Interviewer: How does a binder grip a site where greasy side chains lie among acidic groups and exposed loop backbone, all competing with water for partners? That is the problem posed here by a DUF4397 domain-containing protein from Eubacteriales.

The target sequence is: MDCIKIKEGTSLIRVLNSLPQVNAIDVYINKRLAISNLQYKQFSNYITLPEGDYRIDVFVSQSTDQPIISGSLDLEDGQILTIASIGNIGDLGLLVISDHVDKEVIHDKSAFRIVQLSPNLPSVNVLVNNKDLVEGLEYKQNISYVDARPNQYTIDLYLTENNVSVLSFGAVLKPNRIYTLYIVGEYPDLSAIQSVDVNTYLCR

The starting nanobody is: EVQLVESGGGLVQAGESLRLSCAASGSISNAHVVGWYRQPPGKQREGVAAIYGSSVMIYAESVKGRFAISKANAKNTVYLQMNSLRPEDTAVYYCKVTNRSGSYWGQGTQVTVSS

Modelled complex:
């Protein structure tokens, strides 16, 4: 597999549908359909867009009556972005998540971060193999990338306020890969999505 | 400017139904979004159900299959039919309308579901 080059004057974007309330979404960029039938928990392919300002409209798939999200996106040269559909009913929106083009693979190591996309989940503490990783992770927040040995890890989320367990999941981190773990769902029905970040494959 | 007044709340036992109404002082036919929200005791306000445009309805997972949102444009009224009520549905329920001029909230109506 050849490495990925970001064309000068452009950025890479993908969309994550993290709306459990909406089965599938269609995403329009500058009023043109760019992504169709994106199911809950799915990522689109990365698309290349020139730097500049864009209008984003998100519809429930196969509907063009009224967008459920309308917003704008300002792209700068050389960005890698994951655009997540998020929020509560009636107040849905987009979260722009930088995939940090400057994060590099360390030989024979792995790296990961965690992003909290569940709008009704109170502050959580995150443990990895029973060791504290972060205290007080809030909605729309992420931790910085953490370098780690390739391994299978158990990740546990506890409410900061009372230490009640709200999610436990496994993550397999392979060598020479950079991951993001997304916490999604409508509390208390949470789940995690593991994704290999495209900065793993960039030409260096 | 649109004023919104909710009604239909009350005290009910688990398993019963209630229908909430939200009367608007002006037209809701051109609203971008009309919806119902609730604030449970000691918790933040959360979305329950919304109508986007004329026919796109979205529900919170916790109420799907039990609640139904509708609107009657001729009456400038938004409804929430709440069936199979549970103690967890206890909250102050608010109506919201969003149009070109902005977002408008009602004052709320209390729904209390006893076990």
């Amino acid at each position: 597999m050849d490495c990925i080059k970001i064309k000068e004057g452009t950025s890479l974007i993908r969309v994550l549908n993290s709306l459990p309330q909406v089965n599938a979404i269609d995403v329009y960029i500058n009023k043109r359909l760019a992504i169709s039938n994106l199911q809950y928990k799915q990522f689109s392919n990365y698309i290349t867009l020139p730097e500049g300002d864009y209008r984003i409209d998100v519809f429930v798939s196969q509907s063009t009556d009224q967008p459920i999200i309308s917003g704008s996106l300002d792209l700068e040269d050389g960005q890698i972005l994951t655009i997540a559909s998020i929020g509560n009913i009636g107040d849905l929106g987009l979260l722009v998540i930088s995939d940090h083009v400057d994060k590099e693979v360390i030989h024979d190591k792995s790296a990961f971060r965690i992003v909290q996309l569940s709008p009704n989940l109170p502050s959580v503490n995150v443990l990895v193999n029973n060791k504290d990783l972060v205290e007080g992770l809030e909605y729309k927040q992420n931790i910085s990338y953490v370098d780690a040995r390739p391994n299978q890890y158990t990740i546990d989320l506890y409410l900061t306020e009372n230490n009640v367990s709200v999610l436990s999941f496994g993550a397999v981190l392979k060598p020479n890969r950079i991951y993001t773990l997304y916490i999604v769902g409508e509390y208390p029905d949470l789940s995690a999505i593991q994704s290999v970040d495209v900065n793993t494959y960039l030409c260096r | 400017e649109v004023q919104l007044v909710e009604s239909g709340g009350g005290l009910v036992q688990a398993g019963e139904s209630l229908r909430l109404s939200c009367a608007a002082s002006g037209s809701i036919s051109n609203a971008h979004v009309v919806g119902w929200y609730r604030q449970p005791p000691g918790k933040q306000r959360e979305g329950v159900a919304a109508i986007y445009g004329s026919s796109v309805m979205i529900y919170a997972e916790s109420v799907k299959g039990r609640f139904a949102i509708s609107k009657a444009n001729a009456k400038n009224t938004v409804y929430l039919q709440m069936n199979s009520l549970r103690p967890e549905d206890t909250a102050v329920y608010y109506c919201k309308v969003t149009n070109r001029s902005g977002s408008y909230w009602g004052q709320g109506t209390q729904v209390t579901v006893s076990s």

Designer: In the starting model, the binder's CDR2 loop makes most of the contacts, helped by framework residues. Numbering is sequential along each chain, not an antibody scheme. All structures and outcomes here are computed predictions about the interface, not measurements.

Interviewer: What does S54K do in CDR2?

Designer: It is predicted to be tolerated, with no gain, so the start remains the working design. The binder's Ser54 hydrogen-bonds to target Asp65 through both backbone and side chain. Lysine keeps only the backbone bond and forms no salt bridge, despite its opposite charge.

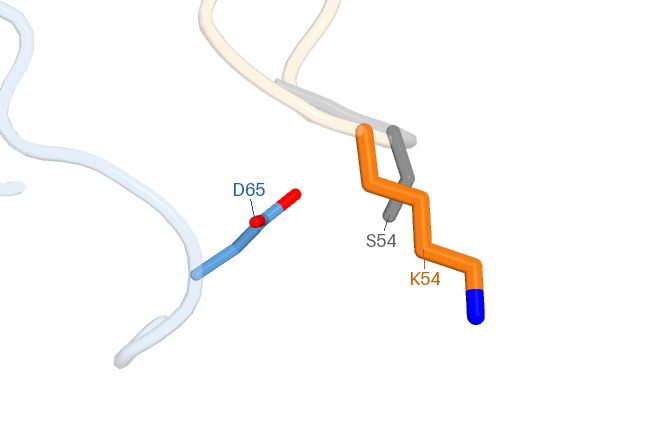
S54K beside target Asp65, with the old side chain gray, the new one orange and target residues blue. Throughout, dashed lines are the polar contacts of just the one model drawn; some don't hold up in repeat predictions, and the text doesn't count them.

Interviewer: And V33N, in CDR1?

Designer: Predicted affinity holds steady, and valine stays. It only grazes target Gly90, whereas asparagine rests against it. Closer contact may be offset by the cost of taking a polar amide out of water.

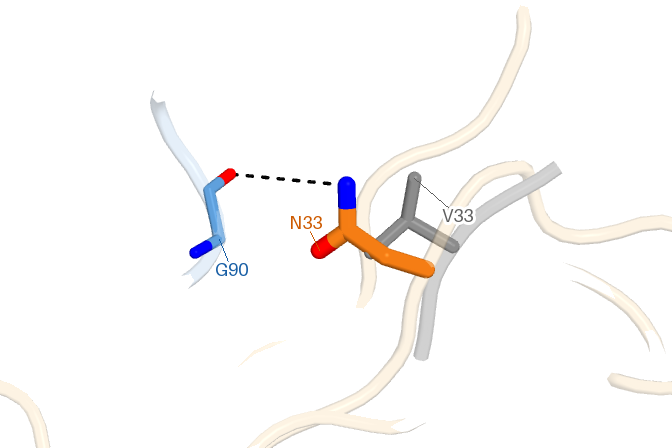
V33N beside target Gly90.

Interviewer: What about an acid, S54D?

Designer: The design ranks about the same and is not kept. Aspartate, like lysine, retains just the backbone bond to target Asp65. Since either charge is accepted, this side chain probably contributes little.

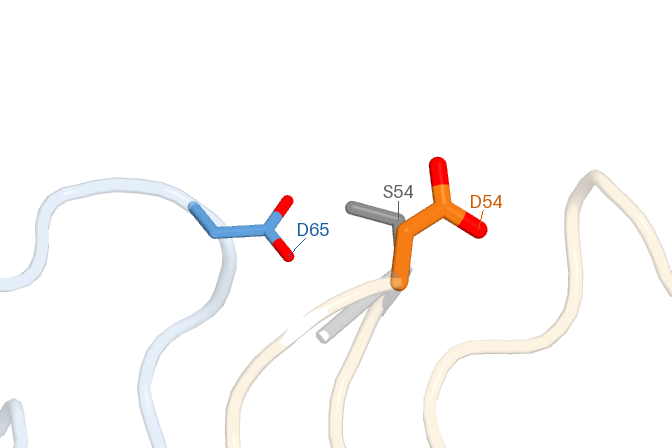
S54D beside target Asp65.

Interviewer: How do A50T and Y52D fare together in CDR2?

Designer: They are predicted to be severely damaging. The binder's Ala50 brushes target Ile89 and Gly90, while its Tyr52 lies against Gln66 and Ile68 and hydrogen-bonds to the Gly90 backbone. The variant cannot be placed reliably. Losing the aromatic ring is a plausible cause, but this pair cannot separate the replacements.

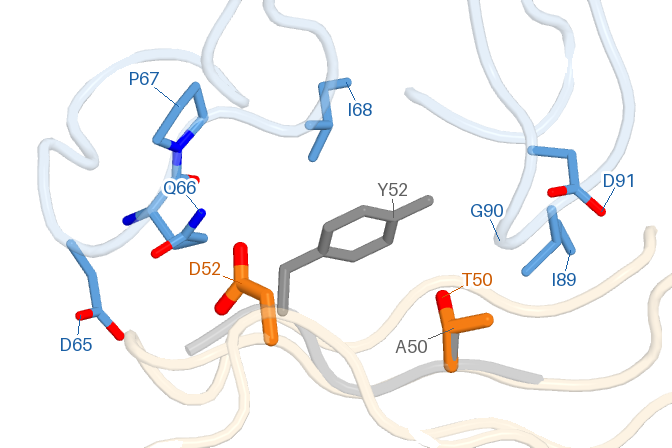
A50T and Y52D laid onto the earlier pose, near target Gln66, Ile68, Ile89 and Gly90.

Interviewer: What happens with I58G, also in CDR2?

Designer: Predicted affinity falls. The binder's Ile58 nestles against target Gln21, Val22, Ile68 and Ile89. Glycine has no side chain to cover that largely nonpolar patch, which may be why no dependable binding arrangement emerges.

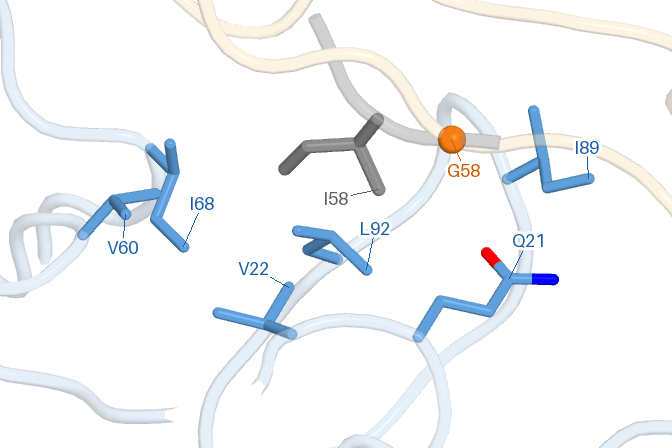
I58G among target Gln21, Val22, Val60, Ile68, Ile89 and Leu92.

Interviewer: And G53N, in the same loop?

Designer: That design ranks far worse. The binder's Gly53 only skims target Asp65 and Gln66, and the variant's placement is uncertain, so contacts don't explain the loss. Perhaps the loop needs glycine's small size or unusual backbone freedom.

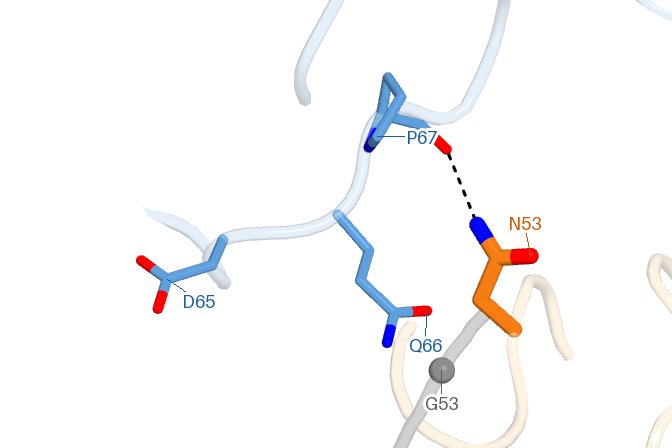
G53N near target Asp65, Gln66 and Pro67.

Interviewer: What comes of H32L in CDR1 with Y59F in CDR2?

Designer: Predicted affinity rises, and this becomes the working design. Before and after, binder position 32 lightly touches target Gln66, and position 59 grazes Gln21 and Ile89. Both replacements remove polar groups, but the contacts reveal neither why that would help nor which one matters.

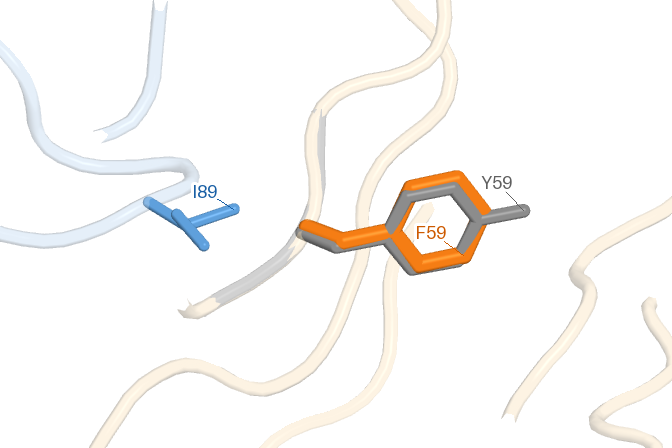
Y59F beside target Ile89.

Interviewer: How does S54D behave on this background?

Designer: Again it is predicted to be neutral, so serine stays. As before, the side-chain bond to target Asp65 disappears and the backbone bond survives.

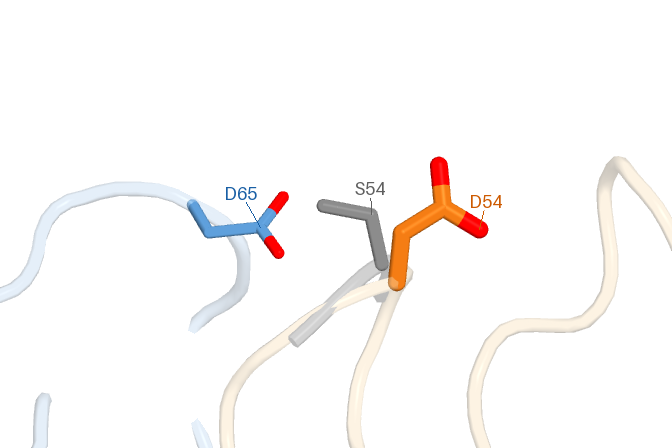
S54D next to target Asp65.

Interviewer: What about K96F, in CDR3?

Designer: It is predicted to improve binding and joins the working design. The binder's Lys96 forms a salt bridge with target Asp91, which phenylalanine gives up to lie against Gly90. Glycine leaves its backbone accessible to a flat ring, and that contact may be worth more than a charge pair that must compete with water.

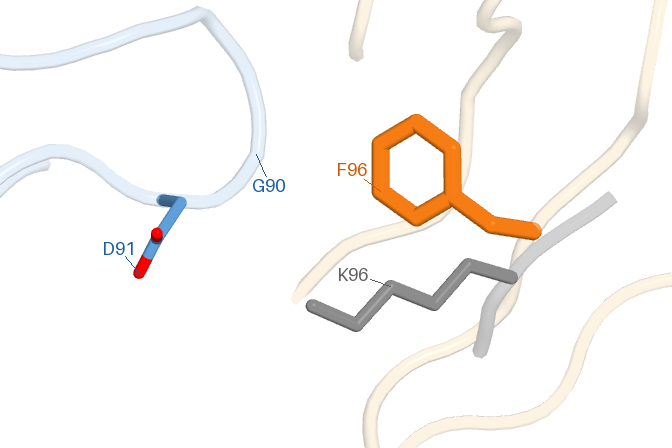
K96F beside target Gly90 and Asp91.

Interviewer: And F59T?

Designer: The ranking hardly moves, and phenylalanine is retained. Threonine makes the same glancing contact with target Gln21 and Ile89, suggesting that the binder needs no ring here.

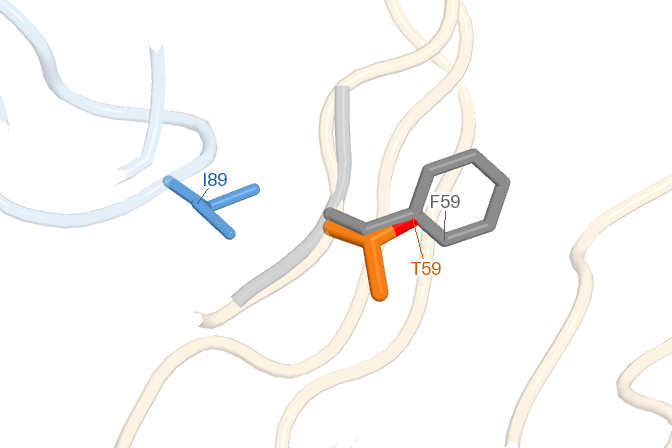
F59T beside target Ile89.

Interviewer: How about V56Y with F59N, both in CDR2?

Designer: Predicted affinity falls sharply, with no trustworthy model of the complex. The binder's Val56 sits against target Val60, a pairing of compact nonpolar groups that tyrosine might crowd. Its Phe59 is peripheral, which makes position 56 the likelier cause, though neither replacement is isolated.

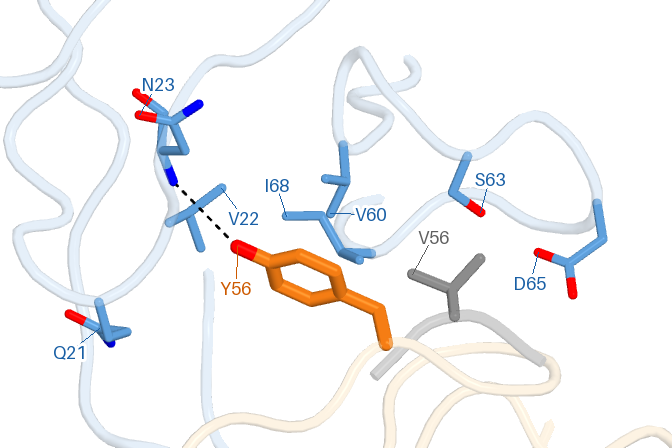
V56Y near target Val22, Val60, Ser63, Asp65 and Ile68.

Interviewer: What do A50L and V56N do together?

Designer: They are predicted to impair binding greatly, and the new contacts cannot be read with confidence. Leucine adds bulk where the binder's Ala50 just reaches target Ile89, while asparagine puts a polar group where its Val56 meets target Val60. Either or both could be responsible.

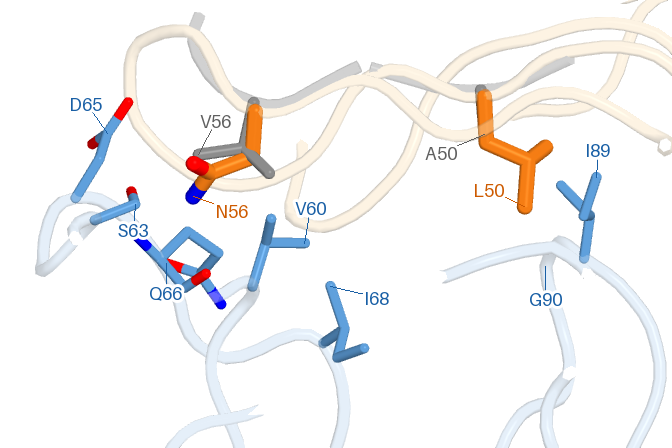
A50L and V56N laid onto the earlier pose, near target Val60, Ile68, Ile89 and Gly90.

Interviewer: And Y52D alone?

Designer: It ranks far worse, again without a reliable placement, so this replacement is damaging in the predictions even without A50T. Aspartate is probably too short and polar to replace the ring against target Gln66 and Ile68, or to reach the Gly90 backbone as tyrosine does.

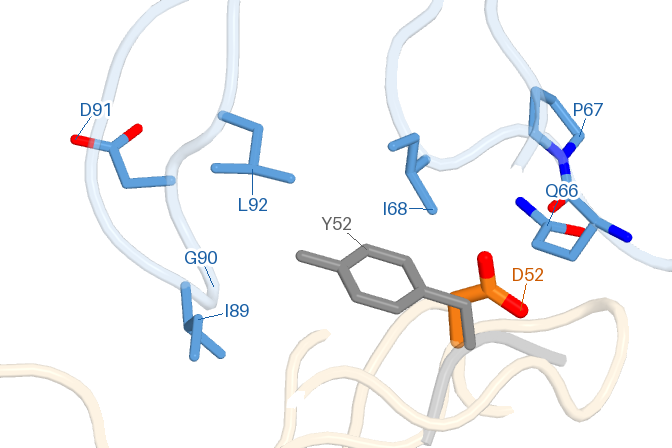
Y52D laid onto the earlier pose, near target Gln66, Ile68, Gly90 and Asp91.

Interviewer: What does the reversal F59Y show?

Designer: Predicted affinity is essentially unchanged, and the working design keeps Phe59. Either ring only brushes target Gln21 and Ile89. This points to H32L as the source of the earlier paired gain, although the background now also includes K96F.

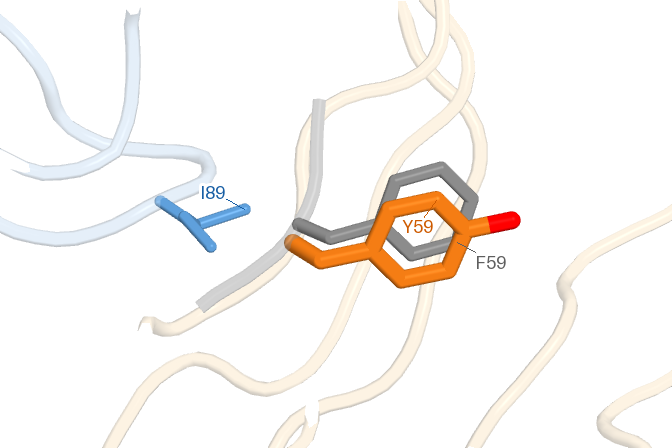
F59Y beside target Ile89.

Interviewer: How does I58L fare?

Designer: It is predicted to be advantageous and is carried forward. In the working design, Ile58 meets target Val22, Val60 and Ile89, whereas leucine meets Val22, Ile68 and Ile89. The volume is the same but the branch point moves. Taken with I58G, this suggests that the patch needs nonpolar bulk and is sensitive to its shape.

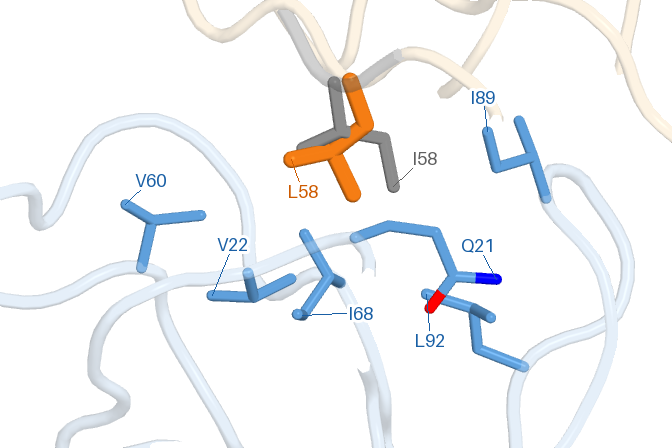
I58L among target Val22, Val60, Ile68 and Ile89.

Interviewer: What about S54N with F96L?

Designer: The pair ranks worse and is dropped. The binder's Asn54 keeps only the backbone bond to target Asp65, and its Leu96 still rests on Gly90. Elsewhere, binder Tyr37 gains packing against target Ile89 and a hydrogen bond to its backbone, binder Ser55 gains a bond to Asp65, and binder Leu32 loses the packing it now has against Gln66.

New hydrogen bonds therefore don't guarantee a better prediction. Given the tolerance at position 54, losing the ring at 96 is the likelier cause, but that is an inference.

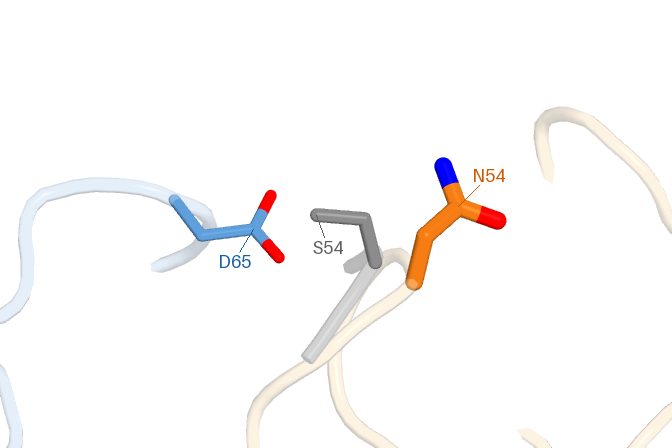
S54N beside target Asp65.

Interviewer: And Y52F with F59W?

Designer: Predicted affinity drops steeply, and the binder has no convincing position on the target. Phenylalanine lacks the hydroxyl with which binder Tyr52 can bond to the backbone of target Gly90, while tryptophan enlarges a residue that only skims Gln21 and Ile89. The lost bond, the added bulk or both may matter.

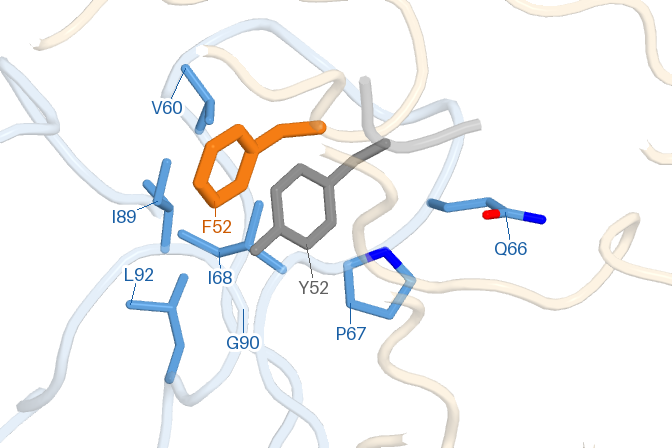
Y52F near target Gln66, Ile68, Ile89 and Gly90.

Interviewer: Which design is best overall?

Designer: The one carrying H32L, I58L, Y59F and K96F. It ranks far better than the start, and its predicted interface is moderately confident.

Its sequence is: EVQLVESGGGLVQAGESLRLSCAASGSISNALVVGWYRQPPGKQREGVAAIYGSSVMLFAESVKGRFAISKANAKNTVYLQMNSLRPEDTAVYYCFVTNRSGSYWGQGTQVTVSS

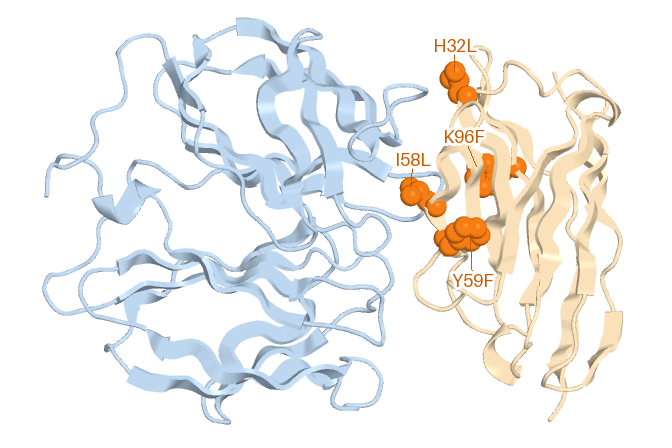
The final complex, with the target pale blue, the binder pale orange and side chains that differ from the start as orange spheres.

Interviewer: So what does this target want from a binder?

Designer: The predictions favor a closely fitted, largely nonpolar CDR2: Tyr52 against target Gln66 and Ile68 and bonded to the Gly90 backbone, Leu58 against Val22, Ile68 and Ile89, and probably a compact Val56 against Val60. They also favor glycine at binder position 53, phenylalanine at 96 over target Gly90 and, less certainly, leucine at 32 beside Gln66.

Hydrogen bonds surround that core in the model. Binder Ser54 and Ser55 hold target Asp65, while the framework links Tyr37 to target Gly90, Glu61 and Ser62 to Glu186, and Lys64 to Gln21.

Binder positions 54 and 59 accept several side chains without predicted gain. The changes to avoid are an acid at 52, asparagine at 53 and removal of the side chain at 58. Larger residues at 50, bulky or polar ones at 56, and loss of the Tyr52 hydroxyl or the Phe96 ring also look risky, though that evidence comes only from paired replacements.